# An antibody Fv against a YajQ family cyclic di-GMP-binding protein

## The sequences and the site

Target, a YajQ family cyclic di-GMP-binding protein or one domain of it: MDMPSFDVVSELDKHEVTNAVENAVKELDRRYDLKGKGSFEFKEKELTVNLTAEAEFQLEAMIDILKLALVKRKIDVQCLEVKDAFASGKVMKQEATLKEGIDKELAKKIVAHIK

Starting Fv: VH: QVQLVQSGAEVKKPGSSVKVSCKASGGDILFYALSWVRQAPGQGLEWMGWIIPSSGRTNYAQKFQGRVIITADESSNTAYMELNSLKSEDTAVYYCAKLPSSSSSSSKKKSNRGLDIWGQGTMVTVSS VL: DIVLTQTPLSLPVSLGDQASISCRSSQSDFNGFTFTTLHWYLQKPGQSPKLLIYKISNRASGVPDRFSGSGSGTDFTLKISRVEAEDLGVYFCSQTTTSQITTFGAGTKLELK

Folding the sequences together gives this model.
Amino acid sequence: MDMPSFDVVSELDKHEVTNAVENAVKELDRRYDLKGKGSFEFKEKELTVNLTAEAEFQLEAMIDILKLALVKRKIDVQCLEVKDAFASGKVMKQEATLKEGIDKELAKKIVAHIK
Amino acid sequence: QVQLVQSGAEVKKPGSSVKVSCKASGGDILFYALSWVRQAPGQGLEWMGWIIPSSGRTNYAQKFQGRVIITADESSNTAYMELNSLKSEDTAVYYCAKLPSSSSSSSKKKSNRGLDIWGQGTMVTVSS
Amino acid sequence: DIVLTQTPLSLPVSLGDQASISCRSSQSDFNGFTFTTLHWYLQKPGQSPKLLIYKISNRASGVPDRFSGSGSGTDFTLKISRVEAEDLGVYFCSQTTTSQITTFGAGTKLELK
Repeated sequence: MDMPSFDVVSELDKHEVTNAVENAVKELDRRYDLKGKGSFEFKEKELTVNLTAEAEFQLEAMIDILKLALVKRKIDVQCLEVKDAFASGKVMKQEATLKEGIDKELAKKIVAHIK
Repeated sequence: QVQLVQSGAEVKKPGSSVKVSCKASGGDILFYALSWVRQAPGQGLEWMGWIIPSSGRTNYAQKFQGRVIITADESSNTAYMELNSLKSEDTAVYYCAKLPSSSSSSSKKKSNRGLDIWGQGTMVTVSS
Repeated sequence: DIVLTQTPLSLPVSLGDQASISCRSSQSDFNGFTFTTLHWYLQKPGQSPKLLIYKISNRASGVPDRFSGSGSGTDFTLKISRVEAEDLGVYFCSQTTTSQITTFGAGTKLELK
């Protein structure tokens, strides 16, 4: 309690994340190969960005766009967890989650070891 | 392990059109860009454009805009490249090619890995 | 449009020689939100091109470790530490955007003296 973990200093500013996602949407709309077919959906409570596109390479480009937008807002992209892309009907989908501090699964393992 | 098998060689007269097919087997290509690349005899590689077969979206190289039509048929897992108003300088081998499939959740760098699957090529000869 | 300039266009070698092929791009590998990456292909006589190196320095599956790629910005190099007969052919550099717009260099023919 008294000593903050080093992960407290890496807490995410949700407003800066929202701004980064908005800038990523603007870049998405500029790209001919993505415009009108790709989308970012930011779930602020979960710190999760849902990506939808027509093809896997488009999702990869969108992840790069998102990462650059985060970097420009001084958000550490190492905290971005990108799950595997998957097909859903006629579209490709992908989920990217920003972690706040220590991974919850890792934290559970640490607590278990103390017991 | 997608494999791309192309249609056979063609001989065409100037002013006509050619349509080359590229059939995928061993996996589908619906959600990947499928590129067409040509090579005139003794010359280098020239990218023509791509299609996303699932949506039909295309992107053409400027040089071929207005002369090339790239299409795909989802049911047969086949893409097509049609080149119109043929000239003798269109004599070339035409290849289809695609990106590698992303098949795992690995953190390894998989994006933009180049064209790793190529068809065998289709010779198109334009002569009178 | 990106222009790739390969040098030399012809590279005569003896088997066992080290070979070095240069590729220079008219644009850097980063331009705003658009990234480009450089790849190398080998086309042996009578065959389709085959991916050799992707993303500057990564060997494609089955490519021997005598092949290496390096470079940054606009200048890139492919090296072969000891040329073998199976390495003969035409080498193309290629630059591909994240939207899969692709450009090829003119090629470098690696051939026996």

All structures and outcomes here were predicted by computation, and none was checked by experiment. Numbering runs sequentially along each chain. Antibody residues are marked VH or VL, and unmarked residues belong to the target.

The site ran from a loop bearing Glu54 and Ala55 into a helix bearing Glu56, Phe57 and, farther along, Leu68. The Arg31–Asp33 loop and a patch of Ala87, Lys90, Val91 and Met92 completed it. At the start, VH Ala33, VH Trp50, VH Ile52 and VL Gln100 surrounded Phe57. VH Phe31 lay on the Val91 patch, CDR-L1 covered Leu68, and CDR-L3 met the Arg31 loop.

Each variant was built on and compared with the template, meaning the best design up to that point.

## CDR-L3, CDR-H1 and CDR-H3

VL T98N outperformed the starting design in silico and became the template. Like the threonine, VL Asn98 hydrogen-bonded to Arg31 and rested against Ala61, as suits a small polar residue between a charged group and a methyl. Elsewhere, VH Leu99 gained contact with Phe57, VH Tyr32 lost its hydrogen bond to Glu56, and VH Arg57 stopped packing against Lys37. Better burial of Phe57 may have helped, but the contacts at the substituted position did not explain the gain.

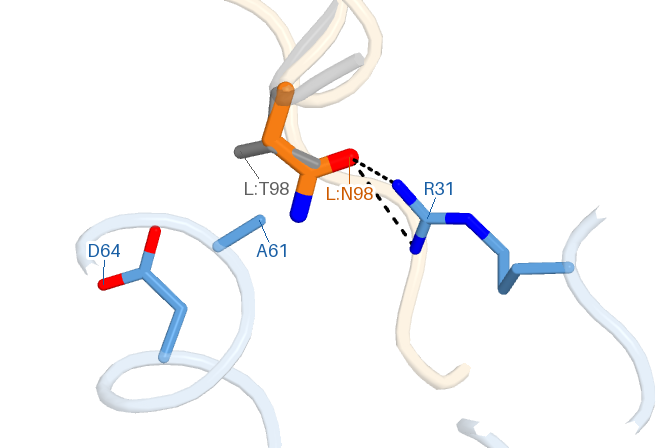
VL T98N with target Arg31, Ala61 and Asp64, showing the old side chain in gray, the new one in orange and target residues in blue. Throughout, dashed lines are the polar contacts of just the one model drawn; only those that persist from model to model count as bonds in the text.

The variant combining VH Y32H and VH K109S was predicted to bind more tightly, and both substitutions were carried forward. In CDR-H1, the smaller histidine ring lay against Glu56 as the tyrosine had. Neither lysine nor serine at VH 109, in CDR-H3, touched the target consistently. VH Arg57 regained its contact with Lys37. Since the substitutions came together, neither could be credited alone.

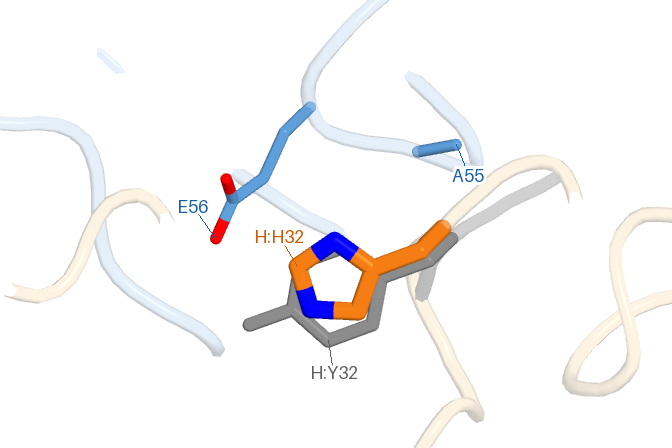
VH Y32H with target Ala55 and Glu56.

VH S107Y scored about level with the template and was not kept. Neither side chain at this CDR-H3 position made a lasting contact, so the added ring apparently found no surface to cover. In CDR-H2, VH Ser54 lost a hydrogen bond to the Glu54 backbone.

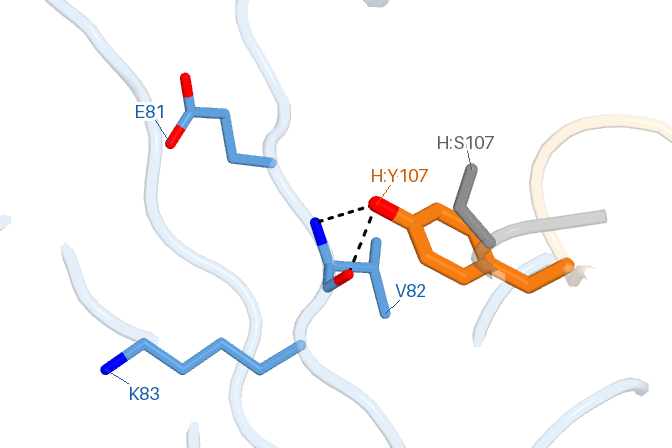
VH S107Y with target Glu81, Val82 and Lys83.

With VL S99A, the design was expected to be a stronger binder, and it became the template. The serine had hydrogen-bonded to Arg31 and Asp33. Alanine gave up both bonds but stayed against Asp33, while the contact between VH Arg57 and Lys37 disappeared again. Hydrogen bonds to exposed charged groups compete with water and can yield little net benefit, so a compact fit may have mattered more here.

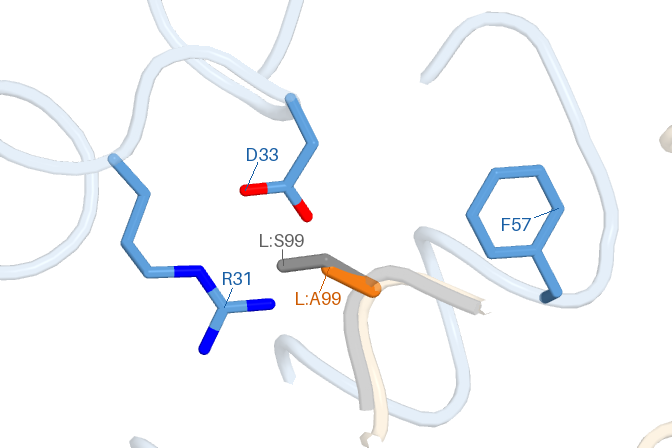
VL S99A with target Arg31, Asp33 and Phe57.

## CDR-H2 and the neighbouring VH loops

Together, VH W50T and VH S55A underperformed by a wide margin in silico and were discarded. The variant could not be placed reliably on the target, leaving its contacts unknown. In the template, VH Trp50 had covered Asp33 and Phe57, and VH Ser55 had hydrogen-bonded to Glu54. Threonine offers far less surface than tryptophan, and alanine has no hydroxyl, so either loss or both could have been responsible.

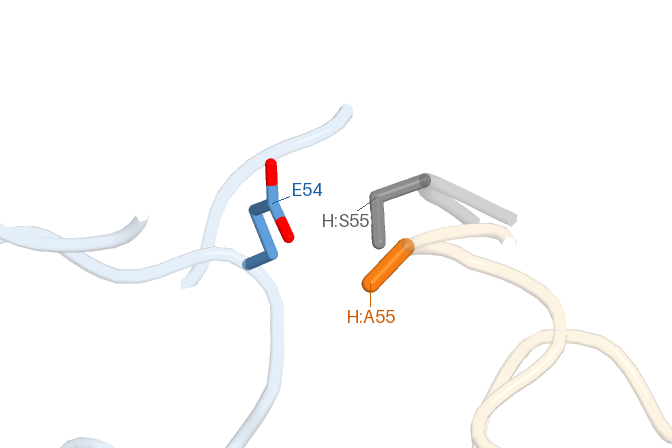
VH S55A with target Glu54.

Pairing VH F31D with VH S101E gave a variant predicted to bind more weakly, and the template stayed. VH Phe31 had packed against Ala87, Lys90, Val91 and Met92 and formed a backbone-to-backbone hydrogen bond with Glu56. Aspartate retained none of this. VH Ser101 had only grazed Glu56, glutamate there made no stable contact, and the VH Ser54 bond to Glu54 was lost. Removing a ring from a largely nonpolar patch and adding acids near Glu56 were both plausible costs, which this variant could not separate.

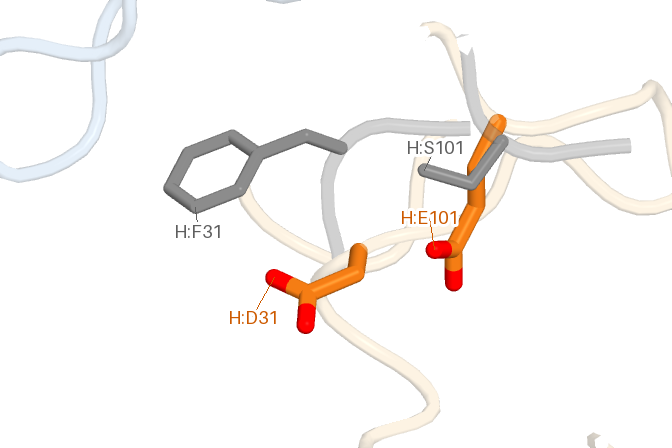
VH F31D and VH S101E, with the old binder laid onto the new pose and no target residue near enough to draw.

VH S103G left predicted binding essentially unchanged and was set aside. Neither residue held a contact with the target, which suggested that this CDR-H3 side chain contributed little.

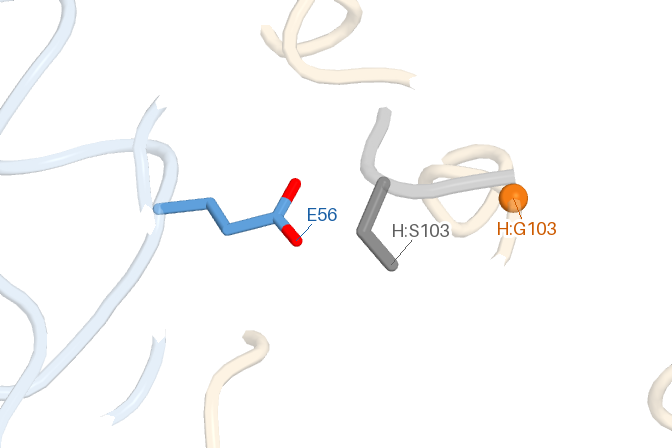
VH S103G with target Glu56.

VH R57S proved superior by the score and entered the template. The arginine had formed a salt bridge with Glu54, hydrogen-bonded to the backbone of Tyr32 and Lys35, and packed against Asp33 and Glu54. Serine replaced all this with a hydrogen bond to Glu54. VH Ser54 also lost its bond to Glu54, and VH Thr58 its backbone bond to Tyr32. The lost contacts did not account for an improvement. One possibility was that serine satisfied Glu54 without confining a long, flexible cation near Lys37.

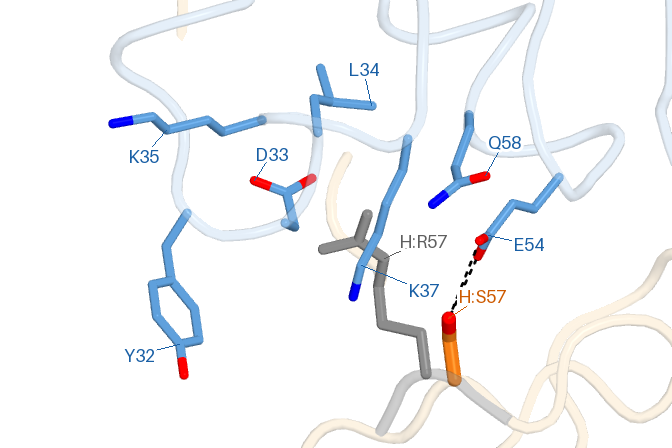
VH R57S with target Tyr32, Asp33, Lys35, Lys37 and Glu54.

After VH I52P, the design was expected to be a much weaker binder, and isoleucine was retained. Its branched side chain had fitted against Glu54, Ala55 and Phe57, whereas the proline variant gave no trustworthy binding pose. Proline has less reach, lacks a backbone NH and restricts the chain, so it may have both removed packing and distorted CDR-H2.

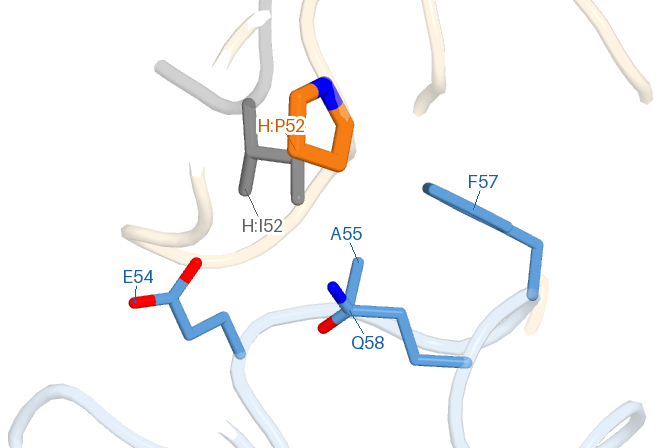
VH I52P laid onto the earlier design's pose, with target Glu54, Ala55, Phe57 and Gln58.

## CDR-L3 and CDR-H3 beside the charged residues

The VL A99K variant was far inferior by the score and was dropped. Alanine had simply sat against Asp33. Lysine formed a salt bridge with that residue but also pressed against Arg31, bringing two positive charges together, and VL Asn98 lost its hydrogen bond to Arg31. Repulsion and crowding probably outweighed the new ion pair. With alanine ahead of both serine and lysine, this position appeared to suit a small, uncharged side chain.

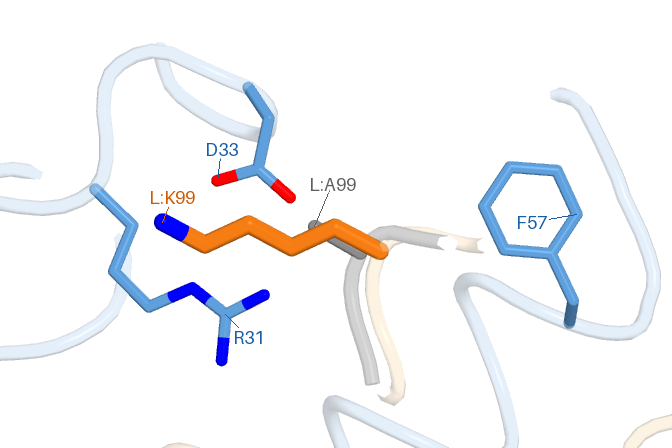
VL A99K with target Arg31, Asp33 and Phe57.

VH S102T performed much like the template in silico and was not adopted. Serine had hydrogen-bonded to Glu56 through both backbone and side chain, while threonine only packed against it. The added packing may have offset the lost bonds, or those bonds may have been worth little.

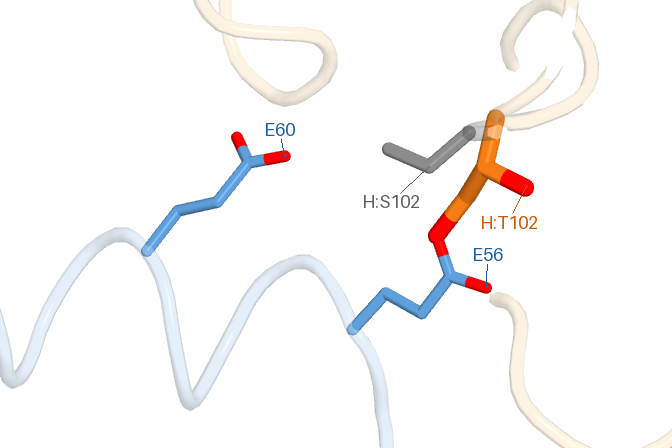
VH S102T with target Glu56 and Glu60.

For VH S106E, predicted binding was neither clearly tighter nor weaker, so serine stayed. Its backbone had hydrogen-bonded to Asp84, and the glutamate made no persistent contact. That peripheral bond seemed dispensable.

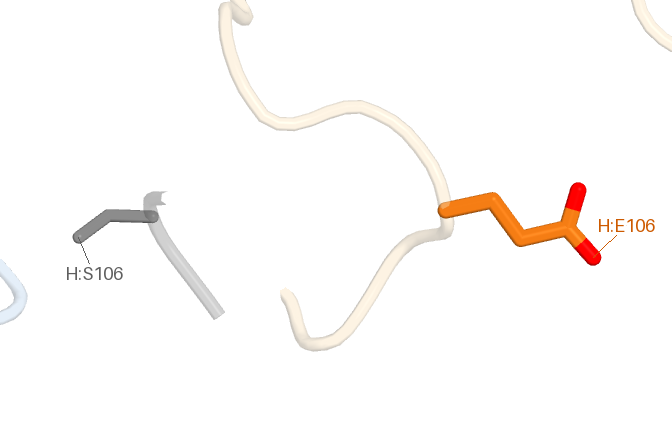
VH S106E, with the old binder laid onto the new pose and no target residue near enough to draw.

## CDR-H1 and CDR-L1 along the helix

VH H32Q outperformed the template in silico and was carried forward. Histidine had leaned on Glu56, whereas glutamine packed against Phe57 and hydrogen-bonded to its backbone. The flexible amide probably reached a backbone group that the rigid rings of histidine and tyrosine had not, while helping to enclose Phe57.

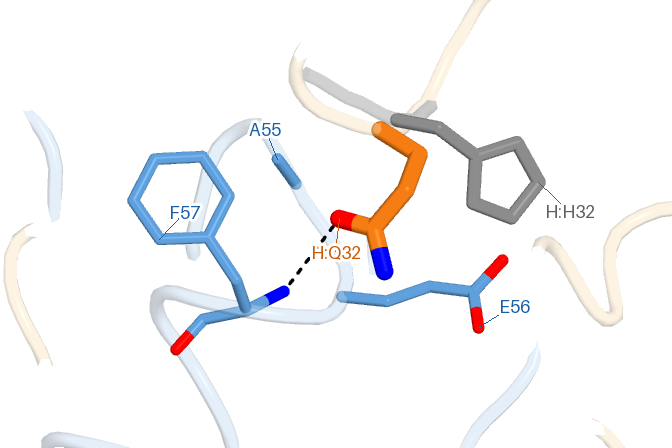
VH H32Q with target Ala55, Glu56 and Phe57.

VL F33Y was expected to bind about as well as the template and was not kept. Both rings packed against Glu27, Ile65, Leu68 and Ala69, and tyrosine also reached Lys72. Its hydroxyl made no hydrogen bond to the target, suggesting that the shared ring did the work on this mostly nonpolar helical surface.

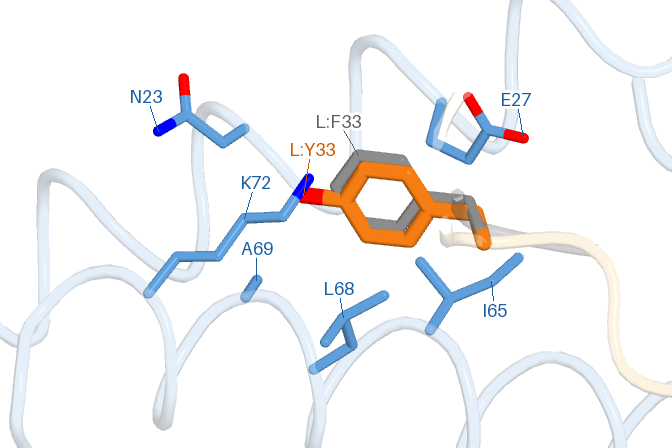
VL F33Y with target Glu27, Ile65, Leu68, Ala69 and Lys72.

## The assembled complex

The best design was the VH H32Q variant. Relative to the start, it carried VH Y32Q, VH R57S, VH K109S, VL T98N and VL S99A. It was predicted to bind far more tightly than the starting Fv, and its interface was modelled with confidence.

Final Fv: VH: QVQLVQSGAEVKKPGSSVKVSCKASGGDILFQALSWVRQAPGQGLEWMGWIIPSSGSTNYAQKFQGRVIITADESSNTAYMELNSLKSEDTAVYYCAKLPSSSSSSSKSKSNRGLDIWGQGTMVTVSS VL: DIVLTQTPLSLPVSLGDQASISCRSSQSDFNGFTFTTLHWYLQKPGQSPKLLIYKISNRASGVPDRFSGSGSGTDFTLKISRVEAEDLGVYFCSQTTNAQITTFGAGTKLELK

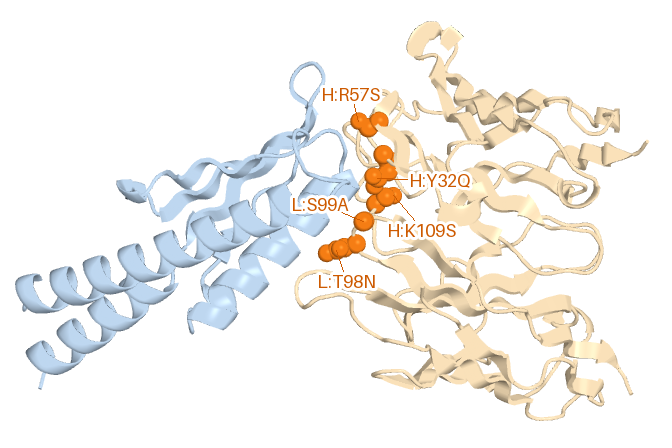
The whole final complex, with the target in pale blue, the binder in pale orange and side chains that differ from the start as orange spheres.

## What the target wants

The predictions favored enclosing Phe57. VH Ala33, Trp50, Ile52 and Leu99 supplied nonpolar surface, joined by VH Ser111 and VL Gln100, while VH Gln32 added packing and a bond to the target backbone. Aromatic rings occupied the flanking patches, with VH Phe31 on Val91 and Met92, and VL Phe33 and Phe35 around Leu68. Tyrosine served about equally at VL 33. The support for VH Phe31 and Trp50 came from their contacts and from paired substitutions, so their individual worth remained uncertain.

At the charged edges, the predictions favored compact, neutral residues: serine at VH 57 alongside VH Ser55 for Glu54, asparagine at VL 98 for Arg31, and alanine at VL 99 against Asp33. The framework salt bridge from VH Glu74 to Lys90 was present at both start and finish, but that position was never varied.

The predictions argued against proline at VH 52, lysine at VL 99, and the pairs that removed VH Phe31 or Trp50. Single substitutions at VH 102, 103, 106 and 107 made little difference. Salt bridges deserved particular caution where the target placed opposite charges close together, since at both VH 57 and VL 99 a small neutral residue was predicted to do better than the one that formed the bridge.